The target is an exonuclease VII large subunit C-terminal domain-containing protein from an Actinomycetota bacterium.

Target sequence: MSGSARRLAPLAASVVNQALTRTATAQQRLVVATRTHVSRATARLDSAENHVRLLDPVHTLARGWSITRNGKGNVVRSVADTSPGDALVTTVADGTIRSTVQGTNP

Starting minibinder: SIREIMIEEIEELLEVLRENIKLFKKDLRKLKKAFREYIREAKKPDSGEDEETFEAIVKLFEDAIKEIEDRIEYWEEELAMYEAELEALL

Predicted structure:
Amino acid sequence: MSGSARRLAPLAASVVNQALTRTATAQQRLVVATRTHVSRATARLDSAENHVRLLDPVHTLARGWSITRNGKGNVVRSVADTSPGDALVTTVADGTIRSTVQGTNP
Amino acid sequence: SIREIMIEEIEELLEVLRENIKLFKKDLRKLKKAFREYIREAKKPDSGEDEETFEAIVKLFEDAIKEIEDRIEYWEEELAMYEAELEALL
Repeated sequence: MSGSARRLAPLAASVVNQALTRTATAQQRLVVATRTHVSRATARLDSAENHVRLLDPVHTLARGWSITRNGKGNVVRSVADTSPGDALVTTVADGTIRSTVQGTNP
Repeated sequence: SIREIMIEEIEELLEVLRENIKLFKKDLRKLKKAFREYIREAKKPDSGEDEETFEAIVKLFEDAIKEIEDRIEYWEEELAMYEAELEALL
């Protein structure tokens, strides 16, 4: 009579399930570790390149801001640098924009 | 430097890969041992294991062993790739 809790099939199935669970856990750790190290390497490389970009005016434009110069080529930094009728050249990432000062509001 | 950053990250990843592949192999060895023990016990005259149950458990073991073997193969290929990348940087 083999009605005890020692039946072979349930014990064998438990061993198999435990092995599959440990394998799935270790698999997930490896996926996370790979993503983590790729992300860390990417961030560290971007930081190194960002330092170079901050020192290079072309890279500054690539960050999506602009530089405006007057007809003498001097950078316009305030309203006081302009007068109505002045020609302005604004440089953006993909070209230049020419404009004329219509007026100023300090 | 770029080279130093890549070397450091690859070395850390290699350590994690090696450690976890070792765990996969340990689990595989234990599972194969348990499979042999199951077969031995189930074939004893007084085991009470019927044919349908025996075949189902054998399939469970075989499928699990294959899955773990496939995982080891996958991650050993990844390990070899990263080892080659490290060698190219050194």

All structures and effects on binding described here come from computer modelling, not from measurement.

## Mutant 1

Do the binder mutations E9N, Y38K and L60A weaken or strengthen association with the target?

Result: They are predicted to weaken it greatly, and the starting design remains the incumbent, the best so far. In the binder's first helix, E9 hydrogen-bonds to target H37 and forms salt bridges with R40 and R44, while Y38 rests on target L8 and A12. L60, in its second helix, meets target A13. The mutant cannot be placed reliably, so lost charge and lost hydrophobic packing both remain suspects.

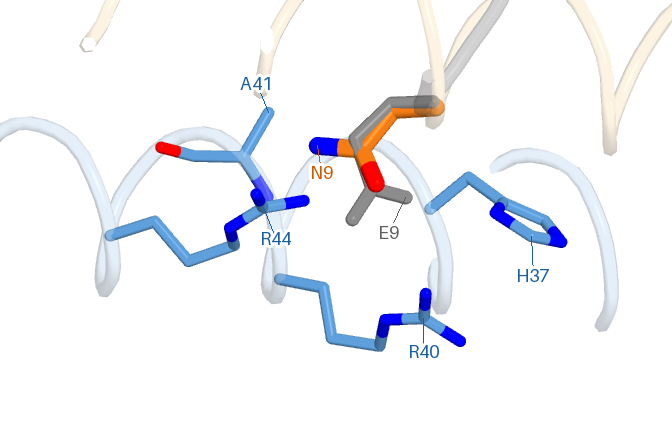
E9N overlaid on the earlier pose near target H37, R40, A41 and R44, with the old side chain gray, the new one orange and target residues blue. Throughout, dashed lines are the polar contacts of just the one model drawn; the text goes by what most predictions agree on, which may be fewer bonds.

## Mutant 2

Does binding survive E12D and A64V intact?

Result: No, it is predicted to weaken, and the incumbent stays. Binder E12 lies against target H37 and pairs with R40, and binder A64 touches target L20. Shorter aspartate might not reach, or branched valine might crowd its site, but there is no dependable pose to check.

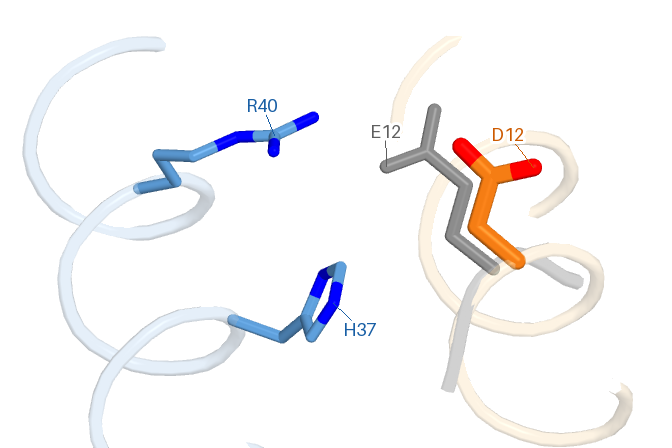
E12D overlaid on the earlier pose beside target H37 and R40.

## Mutant 3

Would Y38A with W75K be a gain or a loss for binding?

Result: A large predicted loss, so neither is kept. Binder Y38 covers target L8 and A12, and binder W75 covers target L30 and V31. The new pose is uncertain, but removing both rings plausibly leaves these nonpolar patches poorly covered.

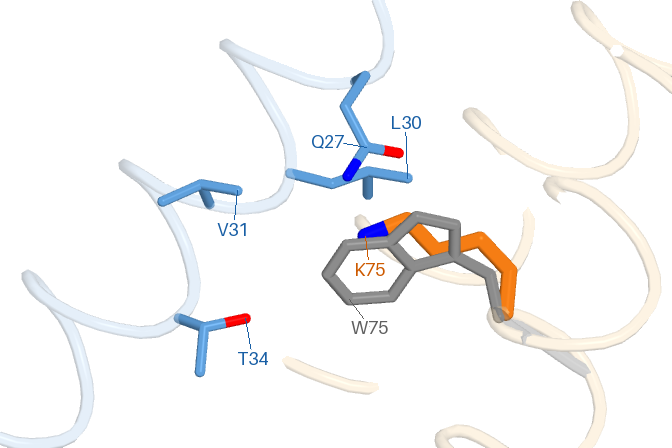
W75K overlaid on the earlier pose near target Q27, L30, V31 and T34.

## Mutant 4

Do K26R and R71Y make the binder bind better?

Result: Yes, predicted binding goes up, and this mutant becomes the incumbent. Binder position 71, in the second helix, packs against target Q27 before and after, and binder D27 gains contact with target T23. Position 26 has no consistent contact either way. Tyrosine's flat, rigid ring is thus the likelier contributor, though it is not tested alone.

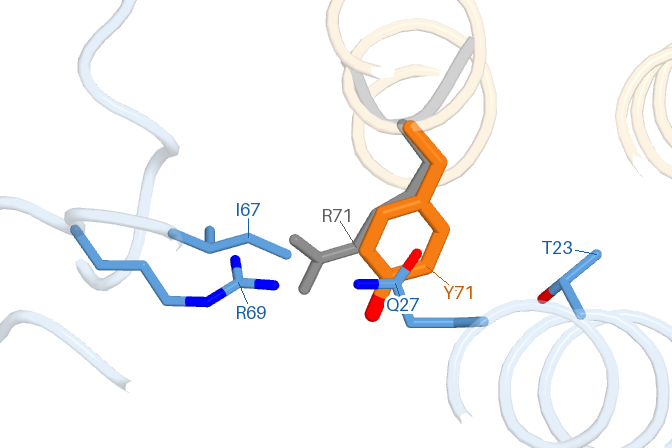
R71Y beside target T23 and Q27.

## Mutant 5

Does the A64V, W75L, M81Y mutant weaken or strengthen the association?

Result: It weakens it sharply in the model, yields no trustworthy pose and is dropped. Binder W75 hydrogen-bonds to target Q27, which a leucine side chain cannot do, and packs against L30 and V31. Binder M81 has no regular target contact. A64V, facing target L20, appears in a second failure, so W75L need not be the cause.

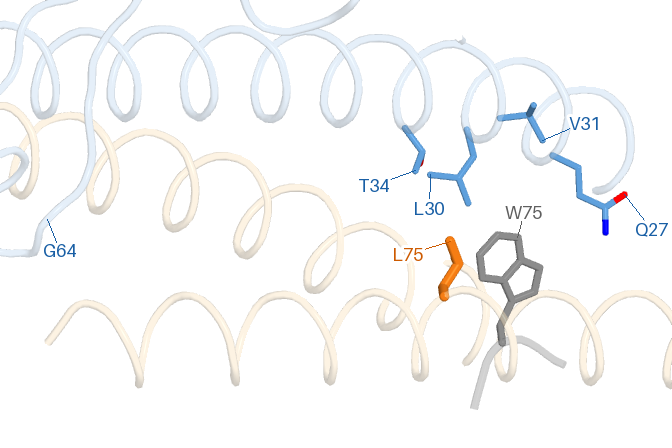
W75L with target Q27, L30, V31 and T34.

## Mutant 6

Does binding survive D70V and E73I intact?

Result: Yes, predicted binding is about the same, and the incumbent stays. Neither of these second-helix binder positions holds a contact with the target before or after, so the added hydrophobic surface apparently has nothing to bury against.

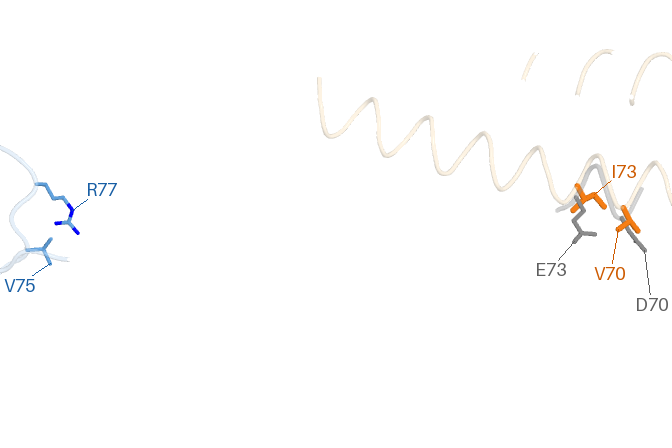
D70V and E73I with target V75 and R77.

## Mutant 7

Would N20Y with L23F be a gain or a loss?

Result: A predicted gain, and both join the incumbent. In the binder's first helix, N20 touches only target L30, whereas Y20 spans A26, R29 and L30. Binder L23 has no lasting contact, but F23 lies across target R22, T23 and A26. The rings probably help by covering a small alanine and the hydrocarbon stems of the arginines. Elsewhere, binder E9 engages target H37 more fully and W75 reaches target T34, while F24 gives up target L30.

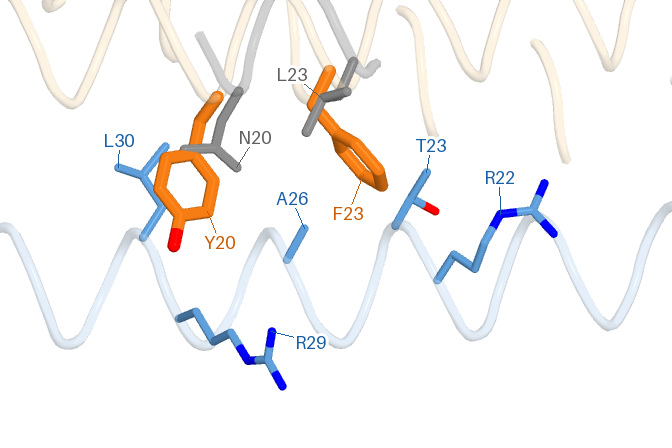
N20Y and L23F with target R22, T23, A26, R29 and L30.

## Mutant 8

Do E9W and I68T make the binder bind better?

Result: No, it is predicted to bind worse, and both are discarded. Binder W9 still hydrogen-bonds with target H37 and adds packing on V38, but forfeits the salt bridges to R40 and R44. Binder T68 only grazes target T23, where isoleucine packs. Either sacrifice could outweigh the added ring.

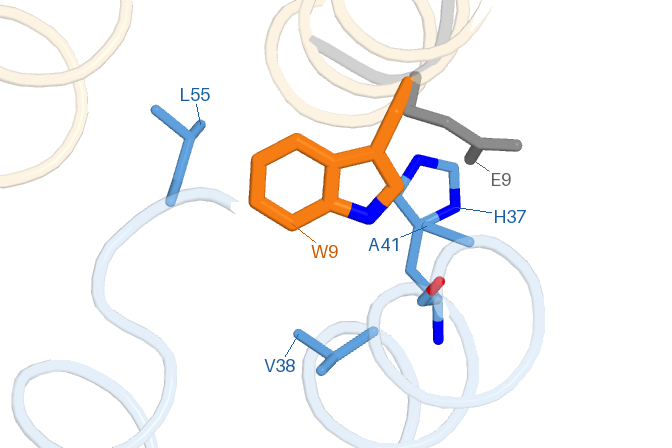
E9W with target H37, V38, A41 and L55.

## Mutant 9

Do V16Y and F24I weaken or strengthen the association?

Result: They weaken it greatly in the prediction, and the incumbent stands. Binder V16 hardly meets the target, while Y16 reaches target A33 and H37. However, binder F24 spans target T23, A26 and Q27, and I24 retains only T23. Binder D27 also loses target T23, and W75 loses target T34. The missing phenylalanine ring is a plausible cause, although tyrosine could contribute.

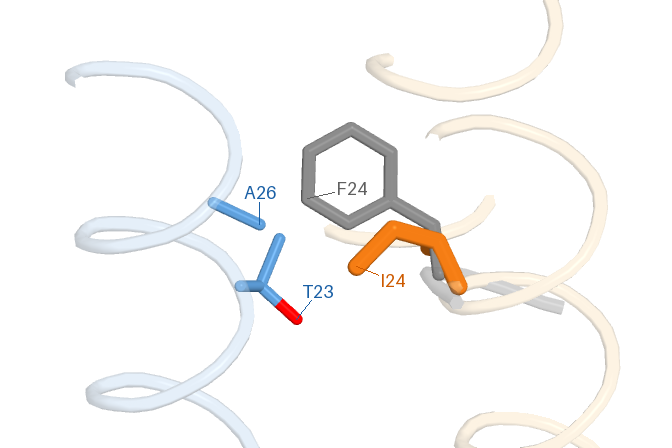
F24I beside target T23 and A26.

## Mutant 10

Does binding survive I5D and W75N intact?

Result: Yes, it is predicted to be roughly unchanged, and the incumbent stays. Binder D5 trades packing on target L45 for a salt bridge to R44. Binder N75 keeps the hydrogen bond to target Q27 and contact with L30, but releases V31 and T34. The pose shifts, and binder E8 loses its bridge to target R44. Tryptophan seems replaceable here, perhaps because asparagine preserves the hydrogen bond.

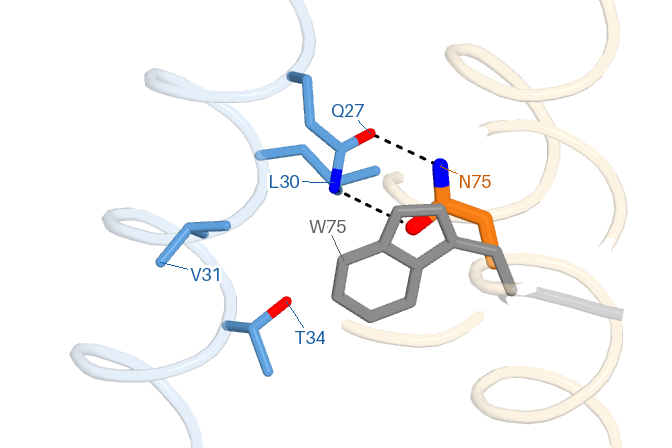
W75N with target Q27, L30, V31 and T34.

## Mutant 11

Would V16D, E41L and I57M be a gain or a loss?

Result: Neither one, by prediction, so none is adopted here. Binder M57, in the second helix, extends from target A9 to A12 and A13, while L41 touches target L8 just as glutamate does. Binder D16 gains a hydrogen bond to target H37, but binder E9 loses its hold on that histidine. Gains and losses may cancel.

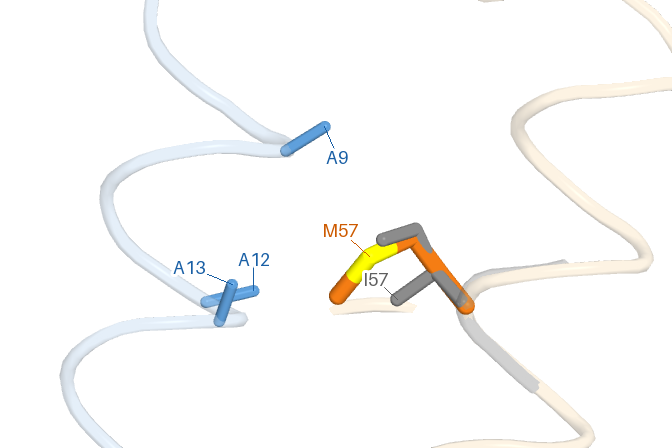
I57M with target A9, A12 and A13.

## Mutant 12

Do F23Q, F24L and F61W make the binder bind better?

Result: No, modelled binding is far worse, and the incumbent is retained. Binder Q23 merely brushes target R22 and A26, and binder L24 loses target Q27. Binder W61 adds target V15 to its contacts with A12 and V16. Stripping the neighbouring rings from the binder's first helix probably costs more than any benefit at position 61.

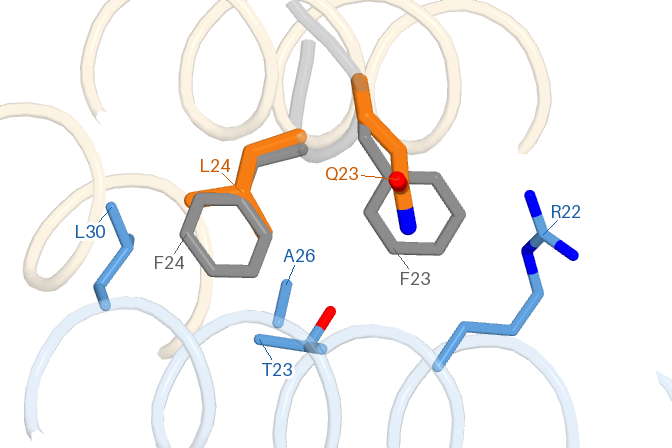
F23Q and F24L with target R22, T23, A26 and L30.

## Mutant 13

Do E9Y and I57W weaken or strengthen the association?

Result: They are predicted to weaken it greatly and are rejected. Binder Y9 reaches target V38, L54 and the backbone of L55, but cannot form salt bridges with R40 and R44. Binder W57 covers target A9, A12 and A13. The pose moves, taking binder I2 off target L45 and W75 off target V31. Lost charge pairing or excess bulk may undo the extra contacts.

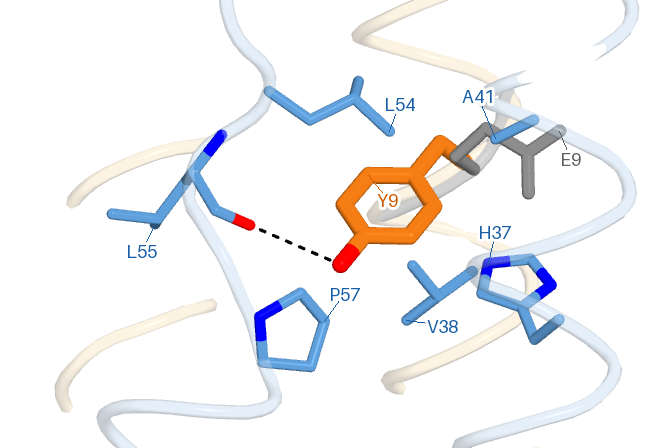
E9Y with target H37, V38, A41, L54 and L55.

## Mutant 14

Does binding survive D27E, E41L and I57M intact?

Result: Yes, and it is predicted to improve, making this the incumbent. Binder E27 keeps the salt bridge to target R22 and contact with T23, and its longer chain now packs along the arginine too. Binder L41 stays on target L8, and M57 again spreads over target A9, A12 and A13. Binder L60 gains target A13, although K30 comes near the like-charged target R22. E41L and I57M give no net gain in mutant 11, so either D27E helps or V16D masks their benefit there.

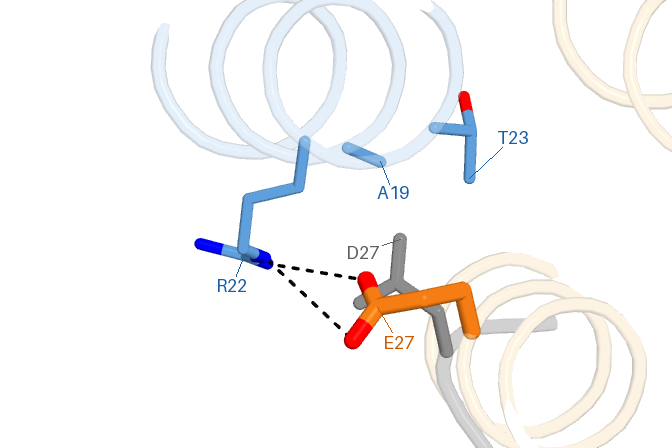
D27E with target A19, R22 and T23.

## Mutant 15

Would E8K with F23H be a gain or a loss?

Result: A predicted loss, leaving the incumbent in place. Reversing the charge at binder position 8 removes a salt bridge to target R44. Binder H23, smaller and more polar than phenylalanine, only skims target R22 and A26 and leaves T23. Either change could be responsible.

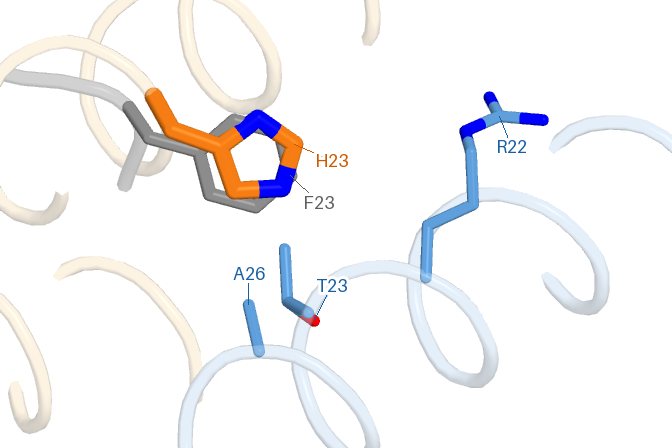
F23H with target R22, T23 and A26.

## Mutant 16

Do E67K and Y82N make the binder bind better?

Result: No, predicted binding stays about the same, and neither is kept. Binder position 67 packs against target L20 with either charge, suggesting that its hydrocarbon stem makes the contact. Binder Y82 scarcely reaches target V38, so asparagine has little to lose.

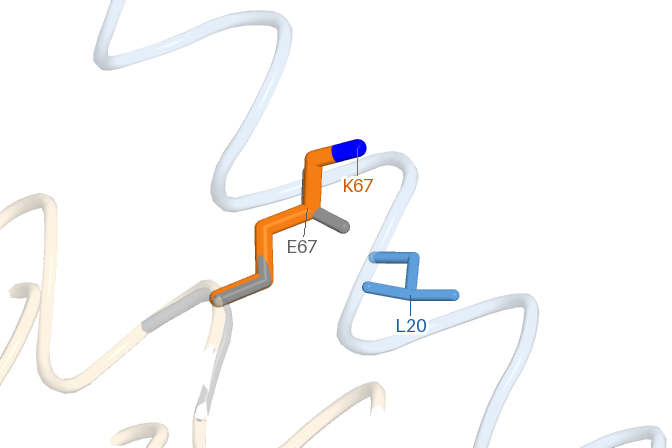
E67K beside target L20.

## Mutant 17

Do I5G, V16M and L60I weaken or strengthen the association?

Result: They do neither in the model, and the incumbent holds. Binder G5 gives up packing on target R44 and L45, and I60 keeps target V16 but loses A13. Binder M16 now lies against target L30, A33 and H37, while binder I2 and M6 move onto target R44. These new contacts may offset the losses.

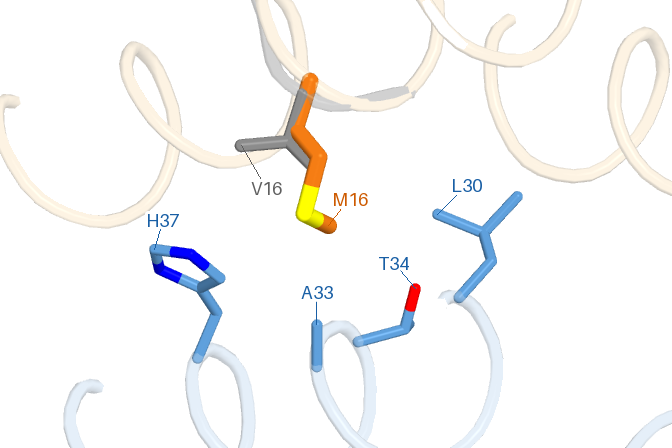
V16M with target L30, A33, T34 and H37.

## Mutant 18

Does binding survive E49Q and A64V intact?

Result: No, it is predicted to weaken greatly, with no reliable pose, and the incumbent stays. Binder E49, in the loop, sits only loosely near target A5, L8 and A9, whereas binder A64 packs against target L20. Every mutant containing A64V fares worse, suggesting too little room for valine, though it is never tested alone.

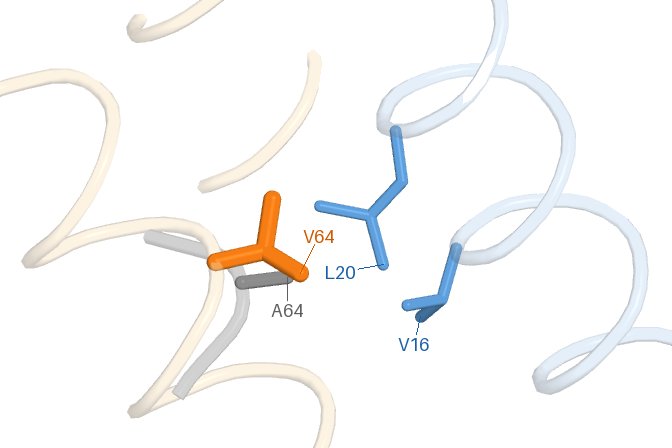
A64V overlaid on the earlier pose beside target V16 and L20.

## The design and its target

The best design is mutant 14, which carries N20Y, L23F, K26R, D27E, E41L, I57M and R71Y. Its interface is modelled with confidence, and its predicted binding is far better than that of the start.

Final sequence: SIREIMIEEIEELLEVLREYIKFFKRELRKLKKAFREYIRLAKKPDSGEDEETFEAMVKLFEDAIKEIEDYIEYWEEELAMYEAELEALL

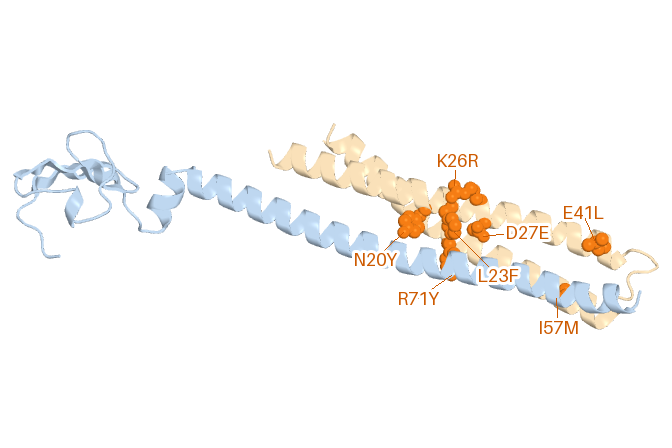
The final complex, with the target pale blue, the binder pale orange and side chains that differ from the start as orange spheres.

The predictions favor a binder that covers a long helical stretch of the target, with aromatic rings in the middle. Binder Y20, F23, F24 and Y71 lie over the surface from target R22 to L30, and E27 pairs with target R22. Nearby, binder position 75 accepts tryptophan or asparagine, both hydrogen-bonding to target Q27.

Toward the target's N-terminus, the predictions favor nonpolar cover for L8, the alanines and V16, supplied by binder Y38, L41, M57, L60 and F61. Binder I68 packs against target T23, and a small alanine at binder position 64 suits target L20. At the other end, they favor acidic binder residues, especially E9, facing target H37, R40 and R44.

Since mutations are always tested in groups, the cautions are inferences. Avoid valine at binder position 64, smaller or polar replacements for F23 and F24, removal of the Y38 ring, and exchanging E9 for a bulky aromatic. Hydrophobic residues that never reach the target bring no predicted benefit.